Antibody variants against an HTH cro/C1-type domain-containing protein

The surface covered by this antibody Fv was mostly helical, with a few loop residues, and mixed hydrophobic side chains with charged ones. It belonged to the target, an HTH cro/C1-type domain-containing protein. All structures and binding effects described here were predicted by computation, and none was measured.

Target sequence: MTVLPNIHPGEILLEEFLEPMGISQNALARATDVPPRRINEIVLGKRGITADTAVRLAAALGTTERFWLGLQADYELEQAHRALGDLPSRIKRLAA

Starting antibody: VH: EVQLVQSGAEVKKPGSSVKVSCKASGGTISDYDISWVRQAPGQGLEWMGGISSLFGSINYAQKFQGRVTITADESTSTAYMELSSLRSEDTAVYYCARLGGGLEEVDIWGQGTLVTVSS VL: NFMLTQPHSVSESPGKTVTISCTRSSGKIYSMAVYWYQQRPGSAPTTVIYRADKRPSGVPDRFSGSIDSSSNSASLTISGLKTEDEADYYCQSLDYMNQSWVFGGGTKLTVL

Modelled complex:
Amino acid sequence: MTVLPNIHPGEILLEEFLEPMGISQNALARATDVPPRRINEIVLGKRGITADTAVRLAAALGTTERFWLGLQADYELEQAHRALGDLPSRIKRLAA
Amino acid sequence: EVQLVQSGAEVKKPGSSVKVSCKASGGTISDYDISWVRQAPGQGLEWMGGISSLFGSINYAQKFQGRVTITADESTSTAYMELSSLRSEDTAVYYCARLGGGLEEVDIWGQGTLVTVSS
Amino acid sequence: NFMLTQPHSVSESPGKTVTISCTRSSGKIYSMAVYWYQQRPGSAPTTVIYRADKRPSGVPDRFSGSIDSSSNSASLTISGLKTEDEADYYCQSLDYMNQSWVFGGGTKLTVL
């Protein structure tokens, strides 16, 4: 069974926004007032998108702030599920 | 099990508006992403717009921007799609659907609502 | 905006295997955004594949999905074809930048 790769929000930033819009990583860094290394590490999948970065990206790119945070949360939940396997199905629901 | 139940078929005159409802059973509209998809006779599926938790907003396909309005009433668990300035080419079956739900949710489709636009 | 291109029709004999392609015109096809729907005449569509290769409960395991990055396409494969598989099939993907959903043009599957 082939396992499909989990998609980091940096891949979406690069391939669905920066490349089609013709915006360099350095230009985005200048527009959002962050060090270029922050943008580069996000694009490479080495750094997550924080709330601070989500606000800045939303302003620069015309998305909602929740869009970037949602992509980050989906990535982290998928990573957690891959690491945990069937453990969640074995956890008993606590009584209220 | 969650179901989407749509309002009944309608016959409309050109230039008028139609409002189709989509009621969720077993949950609320605020718990779902709801898309509106239409299908003209003999044609394929066409996304019109929807409420999306992924995008955090209500979004419309550019073709329908300005003619379509999507709303929701949480108190009745009902979403609505209103299409204005109807033309004969708007004759279609209109579906509501919950697409791309949570990690383990099954996508569901309403039964469809035929809207016929004729003079 | 991108388009999803599917063959207009495919046909194959019962018991055989058919593959329906779905090619994205620009940008990269993403596995998490690809869905496949089956629509029988007179019926609402139903999901047969979500997130490129996952089956909803109740969908037979002879339905499978895949991605081919080199051709920028997704594929729906149906093995052990049955006459009940005769239907229209649609792929669908997300347009993240335009915050919208895109459907392919649909493929009519005939089982001869």
């Amino acid at each position: 069974m082939t396992v499909l790769p989990n998609i980091h929000p940096g891949e979406i930033l690069l391939e669905e926004f920066l490349e089609p819009m013709g915006i360099s990583q350095n230009a985005l860094a200048r527009a959002t007032d962050v060090p270029p290394r922050r943008i580069n590490e996000i694009v490479l999948g080495k750094r997550g998108i924080t709330a601070d970065t989500a606000v800045r990206l939303a302003a620069a790119l015309g998305t909602t702030e929740r869009f970037w945070l949602g992509l980050q949360a989906d990535y982290e939940l998928e990573q957690a599920h891959r690491a945990l396997g069937d453990l969640p199905s074995r956890i008993k629901r606590l009584a209220a | 099990e969650v179901q989407l139940v749509q309002s009944g078929a309608e016959v409309k005159k050109p230039g008028s508006s139609v409002k189709v409802s989509c009621k969720a059973s077993g949950g609320t509209i605020s718990d779902y992403d709801i898309s509106w998809v239409r299908q003209a006779p003999g044609q394929g599926l066409e996304w019109m717009g929807g409420i999306s938790s992924l995008f955090g907003s209500i979004n419309y396909a550019q073709k329908f921007q300005g003619r379509v309005t999507i709303t929701a009433d949480e108190s009745t668990s009902t979403a609505y799609m209103e299409l204005s300035s109807l033309r004969s080419e708007d004759t279609a079956v209109y579906y509501c659907a919950r697409l791309g739900g949570g990690l383990e949710e099954v996508d569901i489709w309403g039964q469809g609502t035929l809207v016929t636009v004729s003079s | 905006n991108f388009m999803l291109t599917q063959p207009h029709s495919v046909s194959e004999s019962p018991g055989k295997t058919v593959t329906i392609s779905c090619t994205r015109s620009s940008g990269k096809i993403y596995s998490m955004a690809v869905y496949w729907y089956q629509q029988r005449p007179g019926s609402a569509p139903t999901t047969v594949i979500y997130r490129a290769d996952k089956r909803p409960s109740g969908v037979p395991d002879r339905f499978s999905g895949s991605i081919d990055s080199s051709s920028n396409s997704a594929s729906l494969t149906i093995s052990g074809l049955k006459t009940e598989d005769e239907a229209d099939y649609y792929c669908q993907s997300l347009d993240y930048m335009n915050q919208s959903w895109v459907f392919g043009g649909g493929t009519k599957l005939t089982v001869l």

HC and LC mark the antibody's heavy and light chains, each numbered sequentially; residues without a chain label are the target's. Each round began from the parent, the best design up to that point, and was judged against it.

Round 1. LC Met32→Tyr in CDR-L1 and LC Arg51→Met in CDR-L2 were together strongly disfavored by the calculation. In the parent, the methionine had rested against Ile7 and the arginine had grazed Leu4. The variant could not be placed reliably on the target, so its contacts offered no explanation.

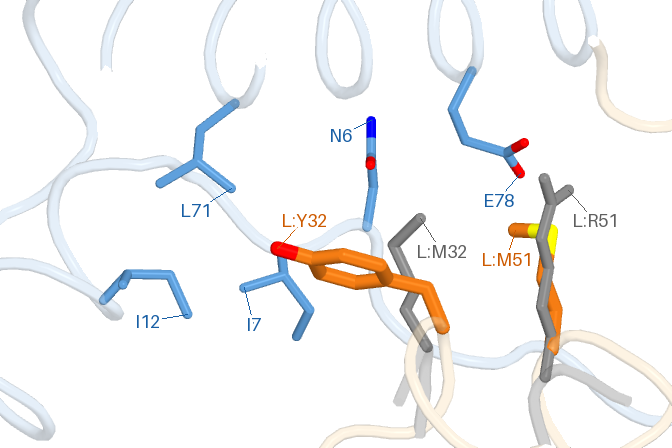
LC Met32→Tyr and LC Arg51→Met near target Ile7, Ile12, Leu71 and Glu78, with old side chains gray, new ones orange and target residues blue. Here and below, any dashes link polar atoms that lie close in one sampled model; the description keeps to bonds found in a majority of the models.

Round 2. LC Tyr30→Leu in CDR-L1 with LC Gln99→Ser in CDR-L3 was predicted to be neutral, and the parent stayed. Leucine kept the tyrosine's packing against Glu11 and Glu16 but lost Ile7, Ile12 and a hydrogen bond to Glu15. The glutamine's faint touch on Thr63 also went, as did a backbone hydrogen bond between HC Phe55 and Thr64. Why these losses cost so little was unclear.

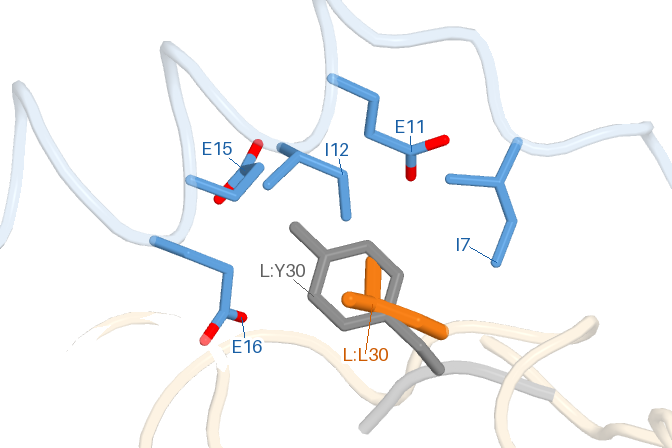
LC Tyr30→Leu beside target Ile7, Glu11, Ile12, Glu15 and Glu16.

Round 3. HC Glu104→Arg in CDR-H3 came out far ahead in the prediction and became the parent. Glutamate had found no stable partner, whereas arginine lay against Asp74 and formed a salt bridge. Reversing the charge probably suited this helix, which carried both Asp74 and Glu78.

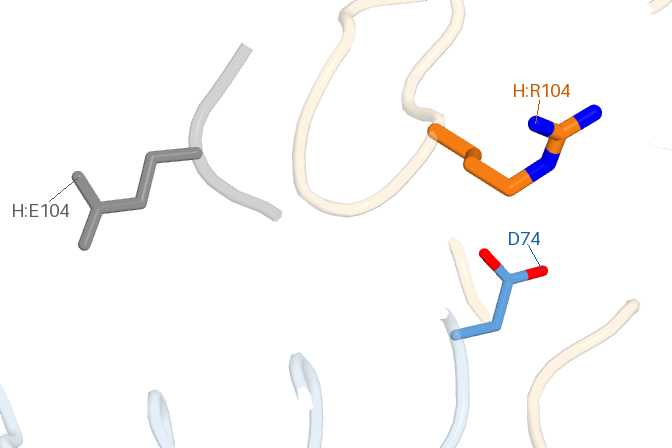
HC Glu104→Arg with target Asp74, the old binder superimposed on the new pose.

Round 4. With HC Leu103→Ile in CDR-H3, predicted affinity was lower. Leucine had spanned Leu77, Glu78 and His81; isoleucine reached only Leu77, and LC Lys54 lost its salt bridge to Glu78. The two are isomers, so shape was the likely cause: isoleucine branches closer to the backbone.

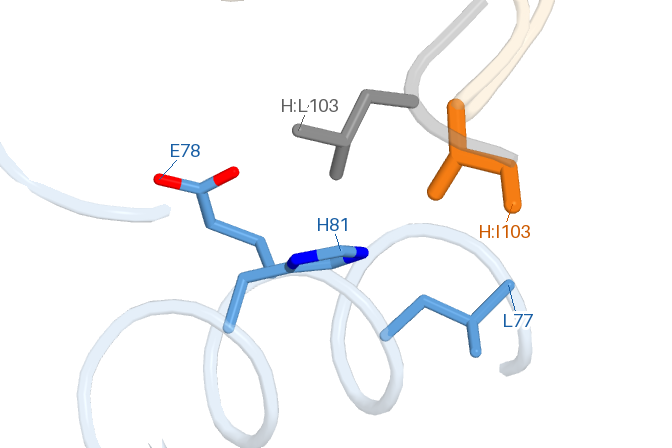
HC Leu103→Ile beside target Leu77, Glu78 and His81.

Round 5. HC Ser53→Phe in CDR-H2 plus LC Arg51→Tyr was predicted to be deleterious. Phenylalanine merely brushed Arg66 where serine had made no lasting contact, while tyrosine gave up the arginine's salt bridge to Glu78. HC Leu54 also left Leu71, and HC Leu103 left His81. Losing the charge pair plausibly contributed, although neither replacement was tested alone.

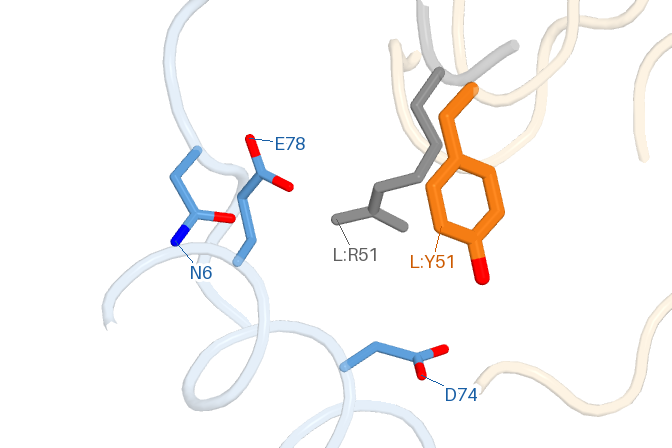
LC Arg51→Tyr near target Asn6, Asp74 and Glu78.

Round 6. HC Leu103→Glu together with LC Tyr96→Arg in CDR-L3 came out far behind in the prediction. The leucine had covered Leu77, Glu78 and His81, and the tyrosine had covered Ile12, Phe67 and Leu71. No dependable pose emerged, perhaps because charges now occupied two sites of hydrophobic packing.

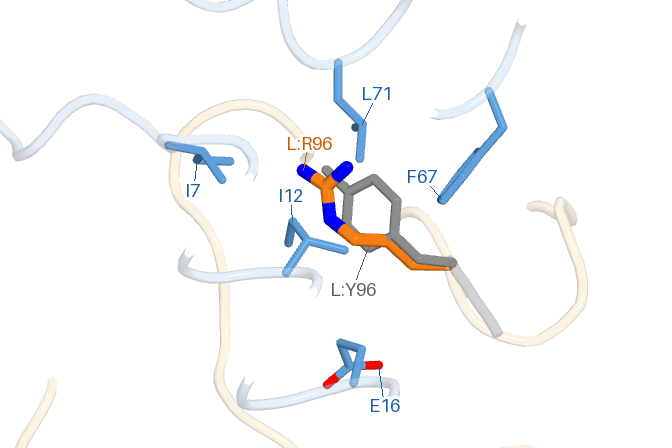
LC Tyr96→Arg near target Ile12, Phe67 and Leu71, the variant superimposed on the parent's pose.

Round 7. With LC Met32→Asn, the modelled interface improved, and the replacement was carried forward. Both side chains leaned on Ile7, so direct contacts did not explain the gain. Elsewhere, LC Lys54 no longer sat close to Arg82, which may have eased repulsion between positive charges.

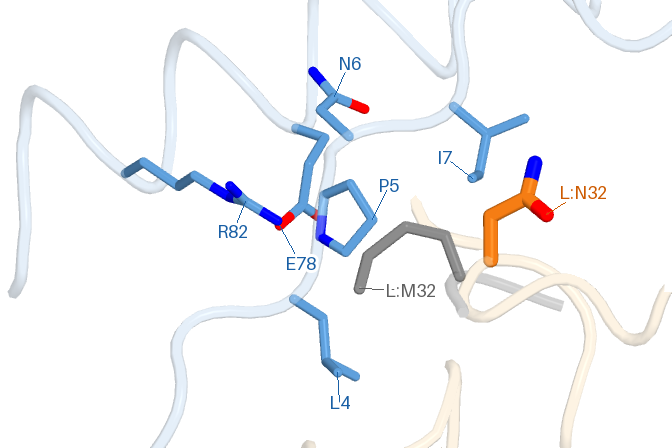
LC Met32→Asn near target Leu4, Ile7, Glu78 and Arg82.

Round 8. HC Leu54→Ile in CDR-H2 and LC Lys54→Ile in CDR-L2 were jointly disfavored by the calculation. The HC isoleucine retained Leu71 but let go of Phe67 and Gly70, and the LC isoleucine offered nothing in place of the salt bridge to Glu78. Either loss could have mattered.

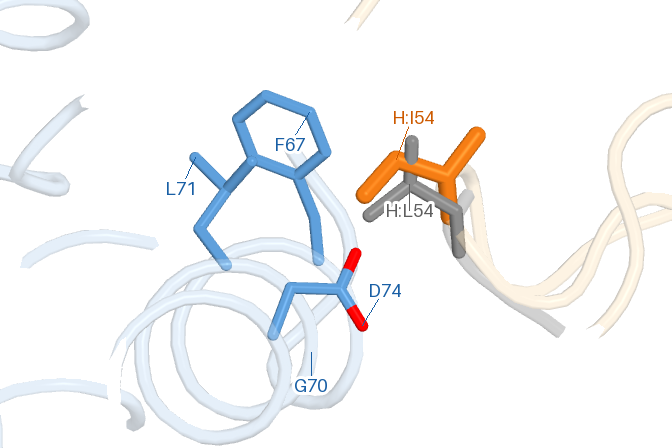
HC Leu54→Ile beside target Phe67, Gly70, Leu71 and Asp74.

Round 9. Pairing HC Leu54→Glu with LC Ala52→Arg in CDR-L2 lowered predicted affinity. Glutamate abandoned the leucine's contacts with Phe67, Gly70 and Leu71. Where alanine had skimmed Leu4, arginine pressed against Leu4 and Ile7 and hydrogen-bonded to the Pro5 backbone, but approached the positive Arg82. CDR-L1 contacts shifted, and HC Arg104 lost its bridge to Asp74. The gains apparently did not cover the losses.

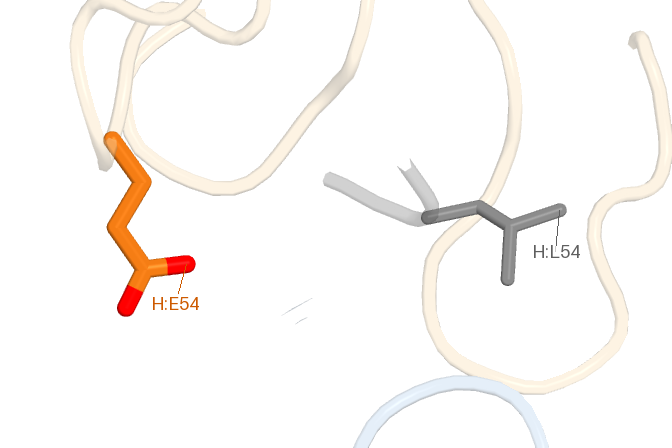
HC Leu54→Glu, the old binder superimposed on the new pose, with no target residue near enough to draw.

Round 10. HC Arg104→Asn came out behind in the prediction. Asparagine made no persistent contact, so the salt bridge to Asp74 disappeared, along with that between LC Arg51 and Glu78. This suggested that round 3 had benefited from adding a positive side chain, beyond removing a negative one.

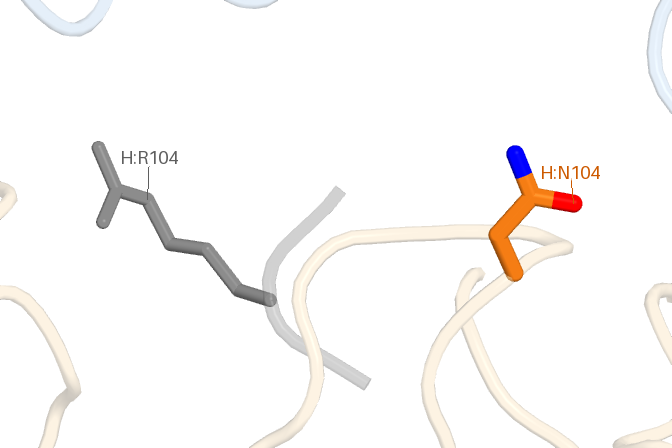
HC Arg104→Asn, the old binder overlaid on the new pose, with no target residue within drawing range.

Round 11. HC Leu54→Phe with LC Met97→Arg in CDR-L3 was favored by the calculation, and both entered the parent. The new ring kept only Gly70 of the leucine's partners, but neighboring HC Phe55 gained Gly70 and Leu71, and HC Leu103 gained Glu78. Arginine lay on Phe17, whereas methionine had touched Met21. LC Lys28 and LC Tyr30 lost their polar links to Glu15. Better surrounding packing may have outweighed that, but neither replacement could be credited separately.

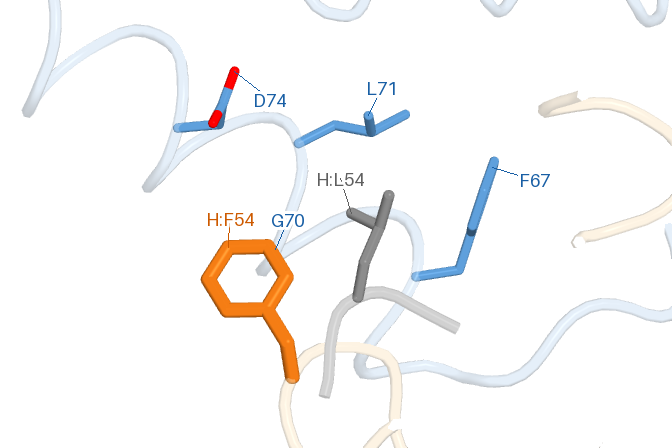
HC Leu54→Phe beside target Phe67, Gly70, Leu71 and Asp74.

Round 12. After LC Asn32→Arg, the modelled interface deteriorated sharply. In this parent, asparagine had touched Ile7 and hydrogen-bonded to Asp74. Arginine kept Ile7 and traded that bond for Leu4 packing and a salt bridge to Glu78, but came close to Arg82. HC Leu103 also lost Leu77, Glu78 and His81. Repulsion and disturbed packing probably cost more than the new bridge returned.

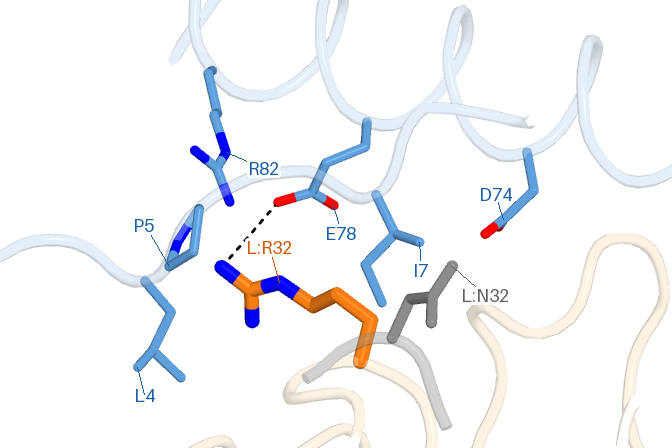
LC Asn32→Arg among target Leu4, Ile7, Asp74, Glu78 and Arg82.

Round 13. LC Ala52→Trp combined with LC Arg97→Ser was predicted to be highly deleterious. Alanine had lightly touched Leu4, and arginine had rested on Phe17. Crowding by tryptophan or lost packing with serine was conceivable, but the variant's pose was too uncertain to tell.

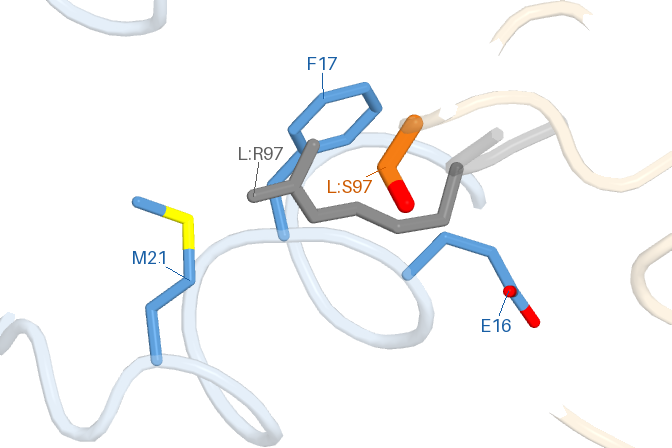
LC Arg97→Ser near target Glu16, Phe17 and Met21.

Round 14. HC Phe54→Trp left predicted affinity essentially unchanged, so phenylalanine stayed. Tryptophan extended the packing from Gly70 to Ala73, Asp74 and Leu77 and hydrogen-bonded to the Gly70 backbone. The site seemed to have room for a larger ring, yet extra contacts brought no computed advantage.

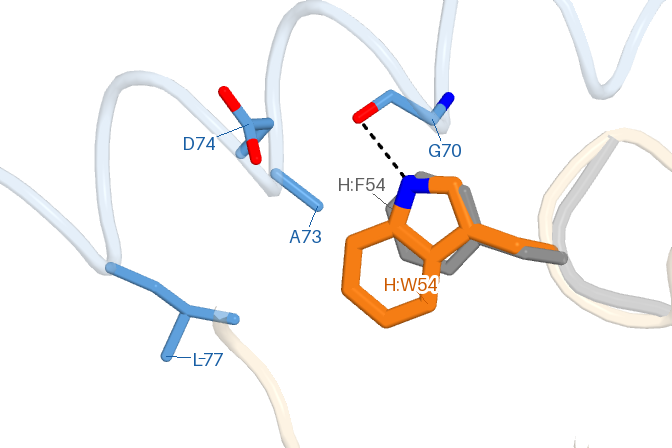
HC Phe54→Trp beside target Gly70, Ala73, Asp74 and Leu77.

Round 15. For LC Ser31→Arg in CDR-L1, predicted affinity was much lower. Arginine preserved the Leu4 contact but lost serine's hydrogen bond to the Pro5 backbone, bridging instead to Glu78 close to Arg82. LC Asn32 and LC Arg51 both parted from Asp74, although HC Ser53 gained a backbone hydrogen bond to Arg66. As in round 12, reaching Glu78 from this loop appeared to bring repulsion and disruption.

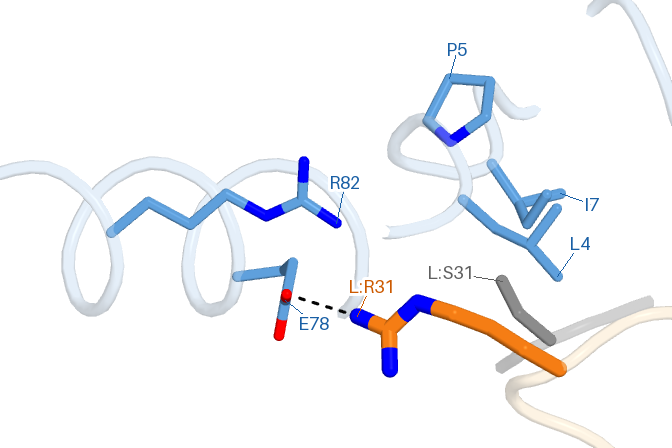
LC Ser31→Arg among target Leu4, Pro5, Ile7, Glu78 and Arg82.

Round 16. HC Phe54→Ile was disfavored by the calculation. Isoleucine touched Leu71 instead of Gly70, while HC Phe55 lost both and LC Gln99 left Phe67. Taken with the tolerated tryptophan, this suggested that an aromatic ring here helped seat its neighbors.

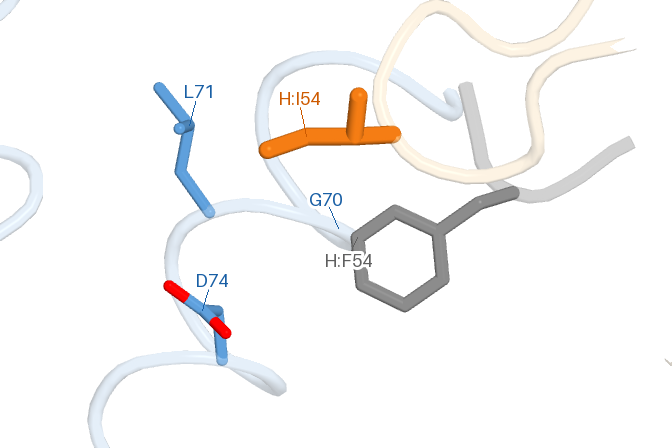
HC Phe54→Ile beside target Gly70, Leu71 and Asp74.

Round 17. LC Asn32→Val with LC Arg97→Ala fell far behind in the prediction. Valine kept Ile7 but could not hydrogen-bond to Asp74, and alanine only grazed Glu16 and Phe17, the arginine's packing partner. HC Phe55 lost Leu71, while HC Arg104 gained packing against Asp74. Either replacement might have driven the decline.

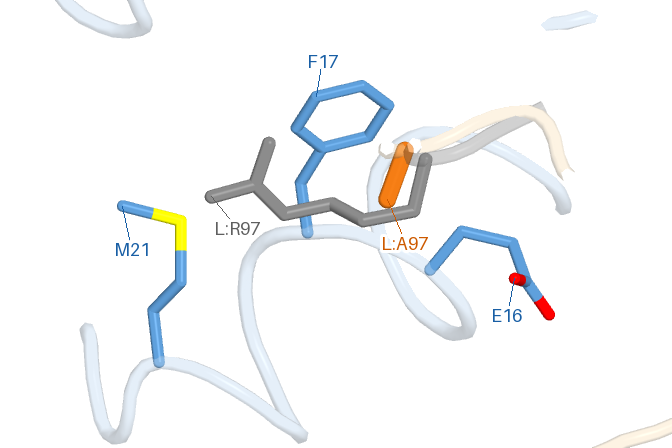
LC Arg97→Ala near target Glu16, Phe17 and Met21.

The best design was that of round 11, carrying HC Leu54→Phe, HC Glu104→Arg, LC Met32→Asn and LC Met97→Arg. It came out far ahead of the start in the prediction, with a confidently modelled interface.

Final antibody: VH: EVQLVQSGAEVKKPGSSVKVSCKASGGTISDYDISWVRQAPGQGLEWMGGISSFFGSINYAQKFQGRVTITADESTSTAYMELSSLRSEDTAVYYCARLGGGLREVDIWGQGTLVTVSS VL: NFMLTQPHSVSESPGKTVTISCTRSSGKIYSNAVYWYQQRPGSAPTTVIYRADKRPSGVPDRFSGSIDSSSNSASLTISGLKTEDEADYYCQSLDYRNQSWVFGGGTKLTVL

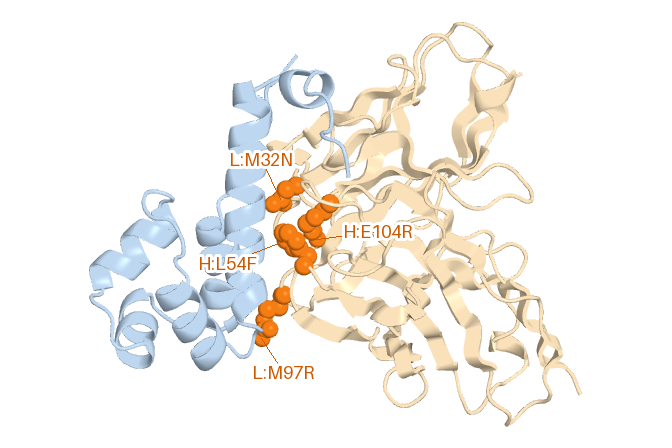
The final complex, with the target pale blue, the binder pale orange and side chains differing from the start as orange spheres.

Overall, the predictions favored hydrophobic packing supported by well-placed polar groups. HC Phe55 and LC Tyr96 covered Phe67 and Leu71, and HC Leu103 lay along Leu77, Glu78 and His81. LC Tyr30 covered Ile7 and Ile12, although a variant with leucine there was tolerated. LC Arg24, LC Lys28, LC Arg51 and LC Lys54 supplied salt bridges to the acidic Glu11, Glu16, Asp74 and Glu78.

The calculations preferred an aromatic ring at HC 54, leucine at HC 103, and small hydrogen-bonding side chains at LC 31 and LC 32. They also favored arginine at HC 104, although its bridge to Asp74 was not among the final model's contacts. A long side chain at LC 97 looked useful, on the evidence of paired replacements only. The predictions argued against isoleucine at HC 54 or HC 103, against arginine at LC 31 or LC 32, where it approached Arg82, and, less directly, against charges at the packing positions HC 54, HC 103 and LC 96.